Interviewer: The target is the bacterial small ribosomal subunit protein bS20: MPIIKSAKKRVRQDKKRRALNFAVRRDLRDTIKSFVSLVNEGKIADAQKLYATVQKVIDTNAKKGIIHPNNAARKKAKYAKLLVAVAEPAKK

The starting binder is a nanobody: QVQLVESGGGVVQPGRSLRLSCAASGSIDDGYALGWYRQAPGKQRELVASIVGPKGYTNYADSVKGRFTISRDNSKNTMYLQMNSLKPEDTAVYYCYAIDLYALTIDDDAEYLYWGQGTQVTVSS

The predicted pose of the binder on its target:
């Protein structure tokens, strides 16, 4: 019965992996929505603080293979560009 | 898609005023972050003013605070930059921009950033 036990283990591991990847994708979407919402409400300082988390979550999605590393770089630049467009450049 | 066309640039004496307009070919509304950049010869492009959100939150470069006012008229798909007390250092090409905040949240491939062609403002002593 080794084949049956091995198949059950693989199904359980696959289900756990899909749940983790779904959570990672959802976290990216939710983080982006929060970031853009702060900008839309004029809370630019809060958006600037959240940007570090935006970068981290984008990088996690790239590490998980959910987005390509080149796409991750473009996404980070995209949201950095939004901050530059709506705020004065920080001194120093 | 949105196309932006600036107008209202020109040559003026110091201390005078100009009003720049940025007309959009498509619908723009409170879901856009709007603003103006400028670039003087040999200098980097710098943010001048922005307006964002339903309540119209504004931000200005320190160099223009108290002199410039950004506004928008969603019914005309147009935004404005009122430039008072102009100085020679305000001489630059002025570019309007629009950022579709909704596009930023839904689709990696959606176009979200639009630029005008630029309009020259020259303040000559």
């Amino acid at each position: 019965m080794p084949i049956i036990k091995s198949a059950k283990k693989r199904v359980r591991q696959d289900k756990k992996r899909r749940a983790l990847n779904f959570a990672v994708r959802r976290d990216l979407r939710d983080t982006i929505k929060s970031f853009v919402s702060l900008v839309n409400e004029g809370k630019i300082a809060d958006a600037q603080k959240l940007y570090a988390t935006v970068q981290k979550v984008i990088d996690t999605n790239a590490k998980k293979g959910i987005i390509h590393p080149n796409n991750a770089a473009r996404k980070k630049a995209k949201y950095a560009k939004l901050l530059v467009a709506v705020a004065e450049p920080a001194k120093k | 898609q949105v196309q932006l066309v600036e107008s209202g640039g020109g040559v003026v004496q110091p201390g005078r005023s100009l009003r720049l307009s940025c007309a959009a070919s498509g619908s723009i509304d409170d879901g856009y972050a709007l603003g103006w950049y400028r670039q003087a010869p040999g200098k980097q492009r710098e943010l001048v003013a922005s307006i964002v959100g339903p309540k119209g939150y504004t931000n200005y470069a320190d160099s223009v605070k108290g002199r410039f006012t950004i506004s928008r008229d969603n019914s005309k798909n147009t935004m404005y930059l009122q430039m008072n007390s102009l100085k020679p250092e305000d001489t630059a090409v002025y570019y309007c921009y629009a950022i579709d905040l909704y596009a930023l949240t839904i689709d990696d491939d959606a176009e979200y950033l639009y630029w005008g062609q630029g309009t020259q403002v020259t303040v000559s002593s």

Where do they meet?

Designer: On a mostly helical target surface spanning Ile32 to Ile44 and Lys75 to Glu88, where hydrophobic residues lie beside several lysines. All structures and outcomes here are predictions, with nothing measured. Nanobody numbering is sequential along the chain, and its binding loops are CDR1, CDR2 and CDR3.

Interviewer: What do Ser50→Tyr and Tyr57→Gln, both in CDR2, do?

Designer: They are predicted to diminish binding sharply. Originally, Ser50 hydrogen-bonds to the backbone of target Val86, and Tyr57 rests on target Glu41 and Gly42. The candidate has no reliable placement. Tyrosine may be too bulky at 50, though either substitution could be responsible.

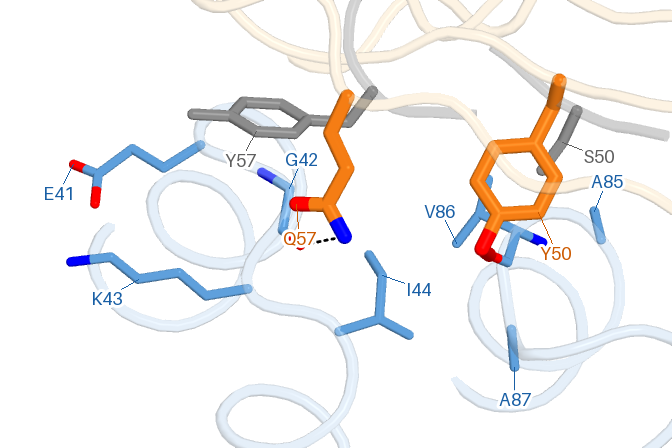
Ser50→Tyr and Tyr57→Gln near target Glu41, Gly42 and Val86, with old side chains gray, new ones orange and target residues blue. Only one of the repeated predictions is pictured each time, with dashes for its possible hydrogen bonds; the text follows the consensus of the predictions, so the two can differ.

Interviewer: How about Asp30→Val in CDR1 with Leu113→Asp in CDR3?

Designer: This candidate is superior by the score and becomes the baseline, the design to beat. Leu113 only grazes target Lys81, whereas the negatively charged aspartate forms a salt bridge with it. Position 30 just brushes target Asn40 either way. The bridge is a plausible explanation, but the substitutions come together.

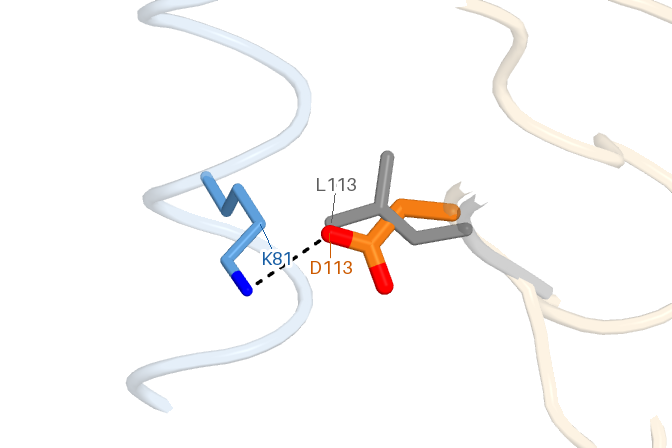
Leu113→Asp beside target Lys81.

Interviewer: And Pro54→Leu with Tyr57→Leu, in CDR2?

Designer: It is less likely to bind than the baseline, by the model. Position 54 remains marginal at target Asn40. Leu57 keeps target Gly42 but misses Glu41, and Ser50 loses its hydrogen bond. The broader ring may help seat this loop.

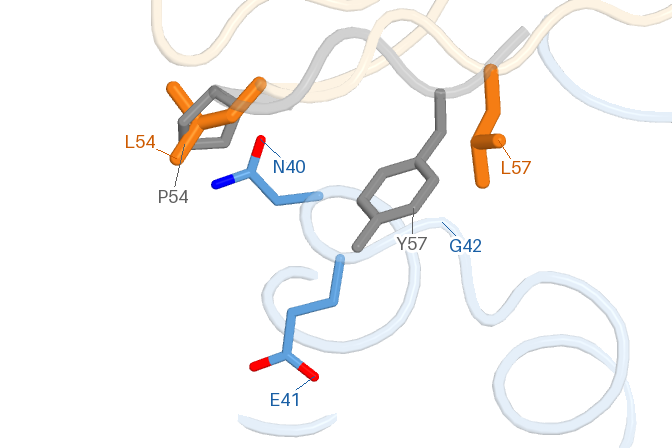
Pro54→Leu and Tyr57→Leu near target Asn40, Glu41 and Gly42.

Interviewer: What follows from Ile99→Val and Tyr112→Ser in CDR3?

Designer: The result is far inferior by the score. In the baseline, Ile99 lies against target Leu82, and Tyr112 against target Lys78 and Lys81. With both side chains smaller, no convincing pose emerges, perhaps because too much packing surface disappears.

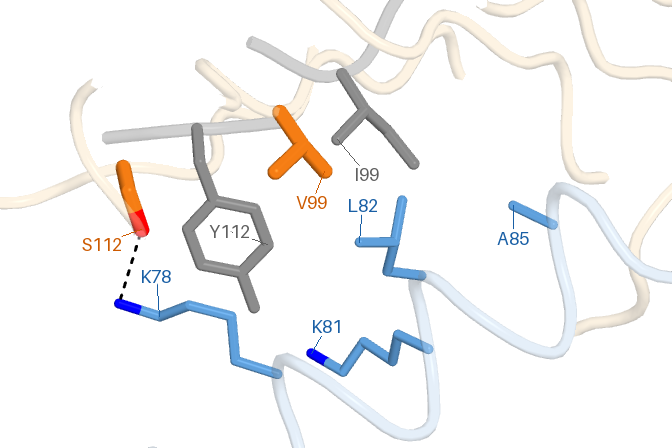
Ile99→Val and Tyr112→Ser near target Lys78, Lys81 and Leu82.

Interviewer: Take Tyr97→Arg and Tyr112→Asn, also in CDR3.

Designer: Predicted binding diminishes greatly. Tyr97 presses on target Ala85 and hydrogen-bonds to its backbone; arginine hardly reaches it and brings positive charge near target Lys81. Asn112 only skims target Lys78, and Asp113's salt bridge disappears. Losing both rings probably loosens the patch.

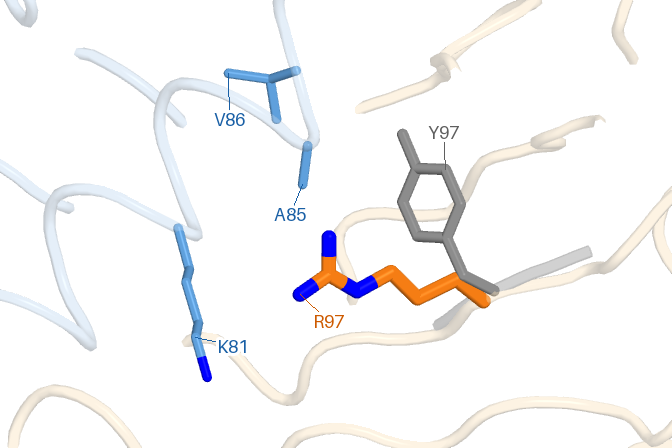
Tyr97→Arg near target Lys81, Ala85 and Val86.

Interviewer: What about Ile99→Ala with Ile106→Lys in that loop?

Designer: By the model, binding is less likely. Ala99 scarcely reaches target Leu82, and position 106 goes from no steady contact to brushing target Lys78 and Tyr79. The salt bridge to target Lys75 passes from binder Asp108 to Asp107. Reduced hydrophobic packing at 99 may be the cost.

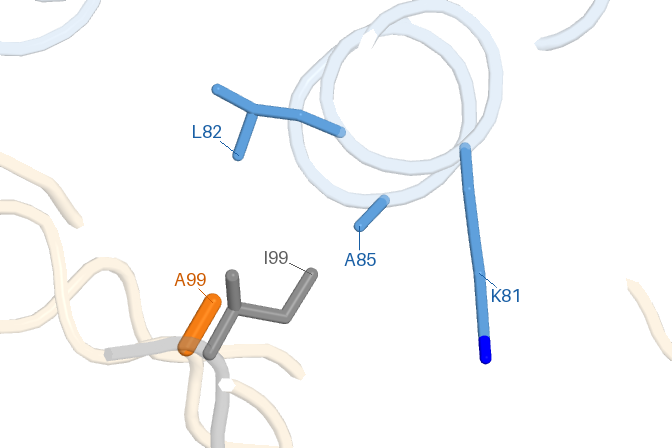
Ile99→Ala near target Lys81, Leu82 and Ala85.

Interviewer: How do Tyr97→Met and Tyr112→Glu fare?

Designer: They are inferior by the score. Met97 gives up the hydrogen bond and most contact with target Ala85. Glutamate could in principle pair with target Lys78 or Lys81, yet Glu112 makes no lasting contact. Opposite charge alone does not seem to replace a ring lying along those lysines.

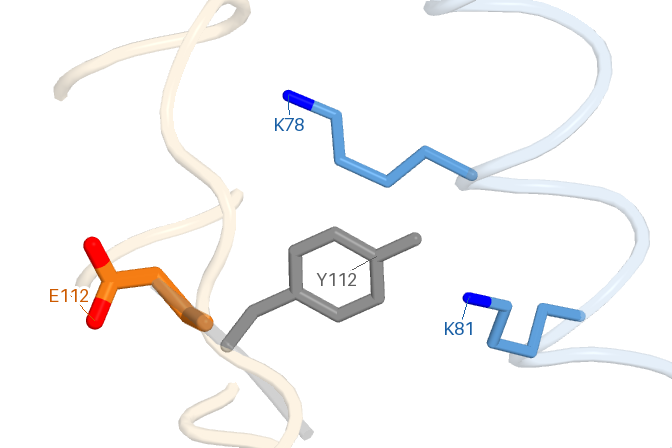
Tyr112→Glu near target Lys78 and Lys81.

Interviewer: Suppose Pro54→Lys accompanies Asp113→Leu.

Designer: Predicted binding is essentially unchanged, so the baseline stays. Lys54, like proline, merely brushes target Asn40. Leu113 trades the salt bridge for packing against target Lys81, whose long hydrocarbon stem can accept a nonpolar partner. The bridge therefore looks dispensable here.

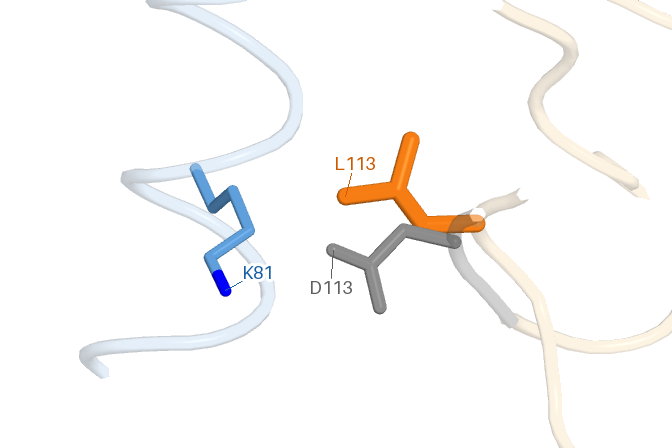
Asp113→Leu beside target Lys81.

Interviewer: What happens with Gly53→Arg in CDR2 and Leu101→Asn in CDR3?

Designer: The candidate is much less likely to bind, by the model. In the baseline, Gly53 sits at the fringe of target Asn40, while Leu101 nestles among target Val36, Asn40 and Leu82. Now no dependable pose appears. Polar asparagine may suit that largely hydrophobic spot poorly, or arginine may crowd the loop.

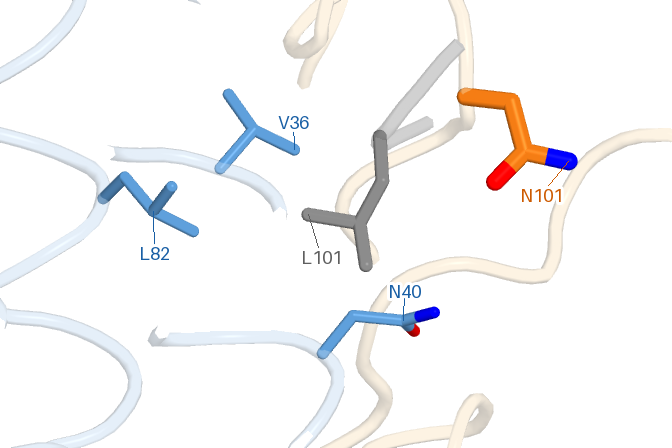
Leu101→Asn, laid onto the earlier design's pose, near target Val36, Asn40 and Leu82.

Interviewer: And if Leu101→Asn comes with Pro54→Gln instead?

Designer: That is far inferior by the score too, again without a trustworthy pose. Pro54 has little contact with target Asn40 to lose, so suspicion falls on the shared substitution, which removes the leucine linking two target helices.

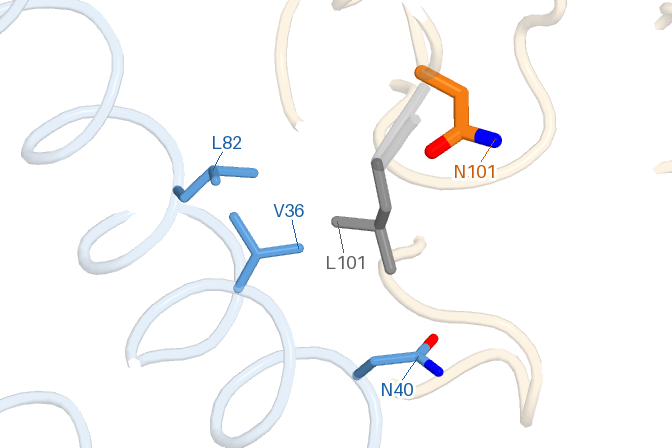
Leu101→Asn near target Val36, Asn40 and Leu82.

Interviewer: Consider Gly53→Ala with Asp113→His.

Designer: These are predicted to diminish binding. Ala53 remains peripheral to target Asn40, and His113 neither bridges to target Lys81 nor packs well against it. Binder Val52 also shifts from target Val39 to Asn40, and framework Tyr37 loses target Val84 and Ala85, suggesting a wider disturbance.

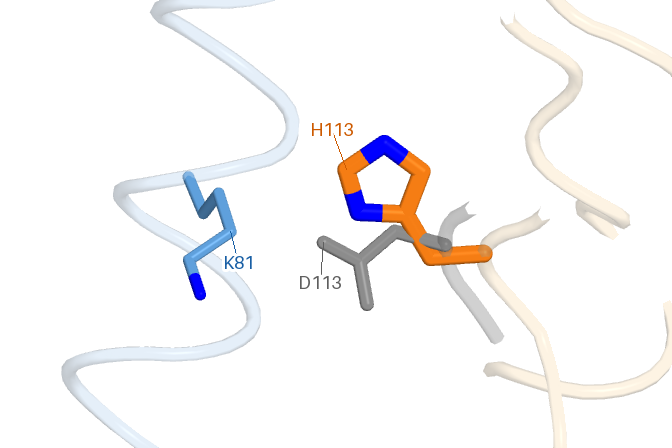
Asp113→His beside target Lys81.

Interviewer: What of Pro54→Gln with Tyr97→Phe?

Designer: It is about level by the score, and the baseline stands. Gln54 hardly meets target Asn40. Phe97 still leans on target Ala85 but lacks the hydroxyl for the hydrogen bond, so the ring seems to matter more. Tolerance of Gln54 here also strengthens the case against Asn101.

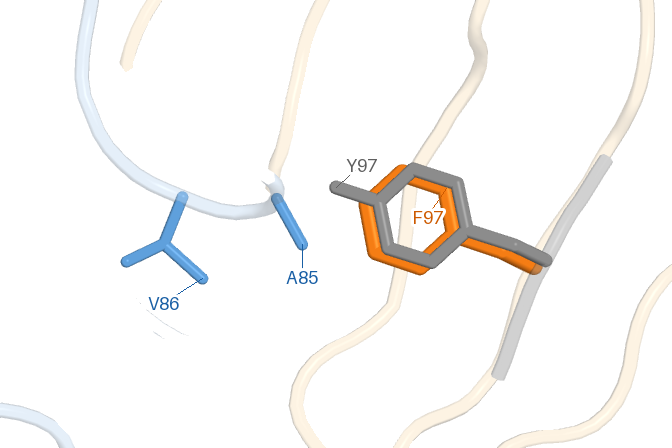
Tyr97→Phe near target Ala85 and Val86.

Interviewer: How does CDR3 take Thr105→Asp and Tyr112→Asp?

Designer: Binding becomes far less likely, by the model. Thr105 lightly touches target Ile32 and Val36, and Tyr112 covers target Lys78 and Lys81; the candidate finds no credible placement. Putting charge beside hydrophobic residues and removing the ring could both contribute.

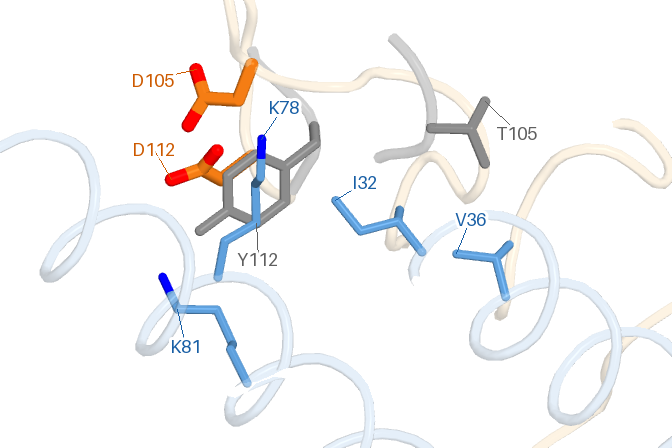
Thr105→Asp and Tyr112→Asp, laid onto the earlier design's pose, near target Ile32, Val36, Lys78 and Lys81.

Interviewer: And Tyr57→Lys with Thr105→Val?

Designer: Predicted binding holds roughly steady, so neither is kept. Lys57 retains target Gly42 but loses Glu41. Valine, shaped like threonine but nonpolar, settles more fully against target Lys33 and Val36. A gain may offset a loss, or both may be neutral.

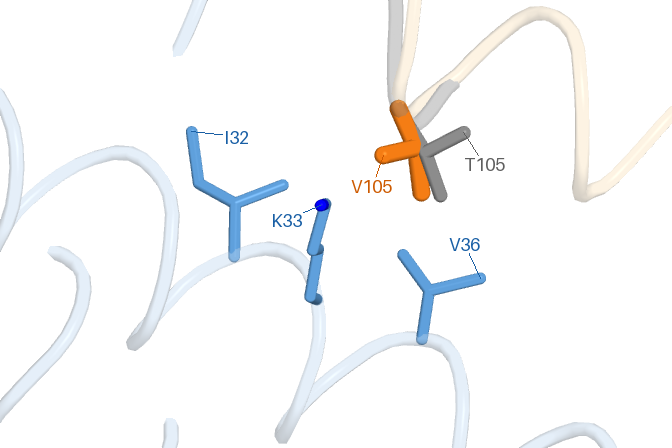
Thr105→Val near target Ile32, Lys33 and Val36.

Interviewer: What comes of Ile99→Leu with Tyr112→Phe?

Designer: The pair is inferior by the score. Leu99 keeps target Leu82 and adds Ala85, while Phe112 still lies along target Lys78 and Lys81. The contacts do not explain the decline, though isoleucine's branching or tyrosine's hydroxyl may matter.

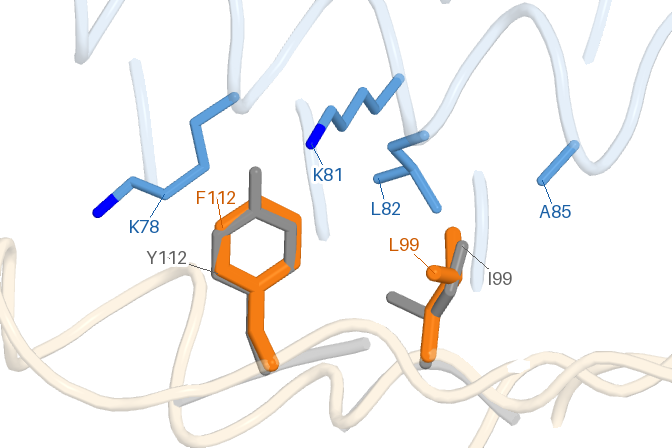
Ile99→Leu and Tyr112→Phe near target Lys78, Lys81, Leu82 and Ala85.

Interviewer: Where do Pro54→Arg and Leu101→Phe lead?

Designer: To greatly diminished binding, in the prediction. Arg54 gains a backbone-to-backbone hydrogen bond with target Asn40, and Phe101 adds target Val39 to leucine's partners. However, framework Tyr37 loses target Val84 and Ala85, and framework Leu47 loses target Ala87. The larger ring may shift the whole nanobody.

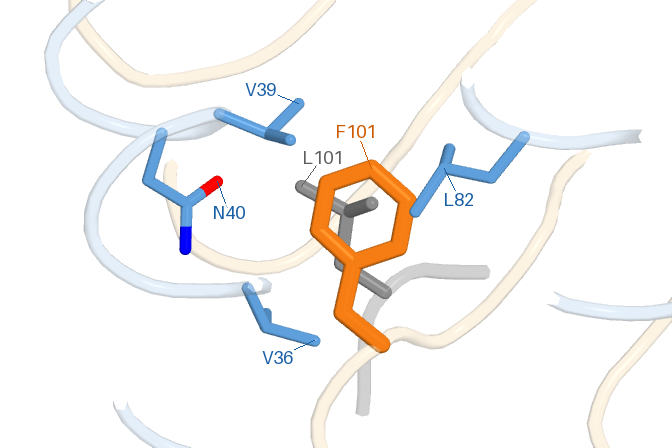
Leu101→Phe among target Val36, Val39, Asn40 and Leu82.

Interviewer: What about Ala33→Val in CDR1 and Asn59→Tyr in CDR2?

Designer: They are predicted to boost binding and join the baseline. Val33 packs against target Val86, which alanine only grazes. Asn59 hydrogen-bonds to that residue's backbone; tyrosine instead spreads across target Val86, Ala87 and Glu88 and hydrogen-bonds to Glu88. Binder Tyr57 also reaches target Ile44. Tyr37 and Leu47 lose contacts here too, but better coverage of target Val86 may compensate.

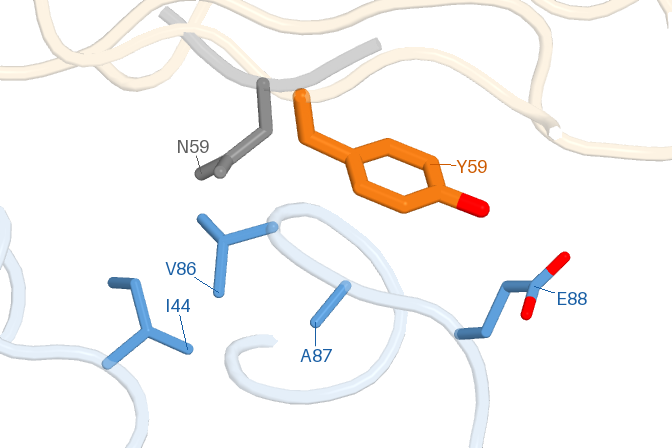
Asn59→Tyr near target Ile44, Val86, Ala87 and Glu88.

Interviewer: Then Tyr59→Asn with Asp113→Leu?

Designer: Against the new baseline, it is less likely to bind, by the model. Asn59 touches target Val86 and Ala87 but lets go of Glu88. Leu113 only skims target Lys81, which loses both its salt bridge and a hydrogen bond from binder Tyr112. Since Leu113 is tolerated earlier, losing Tyr59 may matter more.

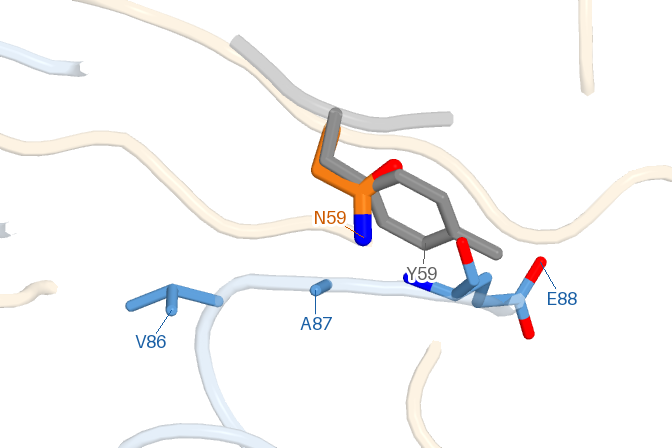
Tyr59→Asn near target Val86, Ala87 and Glu88.

Interviewer: And Leu104→Phe with Asp108→Ala, in CDR3?

Designer: That candidate is markedly inferior by the score. Phe104 keeps leucine's partners, target Lys78, Tyr79 and Leu82, but its backbone hydrogen bond moves from Tyr79 to Lys78. Position 108 goes from grazing target Lys78 to grazing target Arg74, and Tyr112's hydrogen bond disappears. Extra bulk may displace the loop, and lost negative charge may hurt near this positive surface.

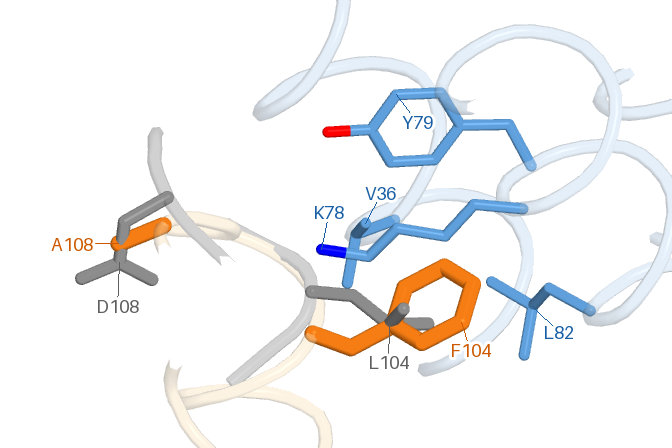
Leu104→Phe and Asp108→Ala near target Val36, Lys78, Tyr79 and Leu82.

Interviewer: Which design comes out best overall?

Designer: The one carrying Asp30→Val, Ala33→Val, Asn59→Tyr and Leu113→Asp. It is far superior to the start by the score, although its predicted interface is only moderately confident.

Its sequence is: QVQLVESGGGVVQPGRSLRLSCAASGSIDVGYVLGWYRQAPGKQRELVASIVGPKGYTYYADSVKGRFTISRDNSKNTMYLQMNSLKPEDTAVYYCYAIDLYALTIDDDAEYDYWGQGTQVTVSS

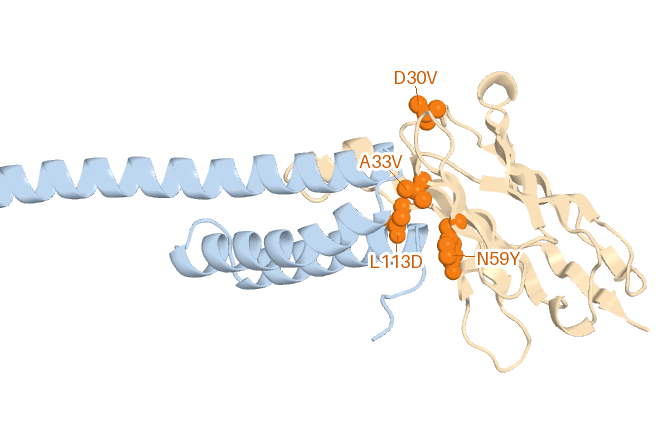
The whole final complex, with the target pale blue, the binder pale orange and side chains that differ from the start as orange spheres.

Interviewer: So what does this target want from a binder?

Designer: The predictions favor closely fitted aliphatic side chains, binder Ile99, Leu101 and Leu104, around target Val36, Tyr79 and Leu82. They favor Val33 and Tyr59 covering target Val86 to Glu88, with small Ser50 nearby, and Tyr112 along target Lys78 and Lys81. Aspartate at 113 suits target Lys81, though leucine can serve. An aromatic ring looks preferable at 97, while 54 seems fairly permissive.

Because substitutions come in pairs, individual preferences remain inferences. The predictions argue against shrinking 99, putting asparagine at 101, enlarging 101 or 104 to phenylalanine, and trading Tyr112 for an acid merely because lysines are close.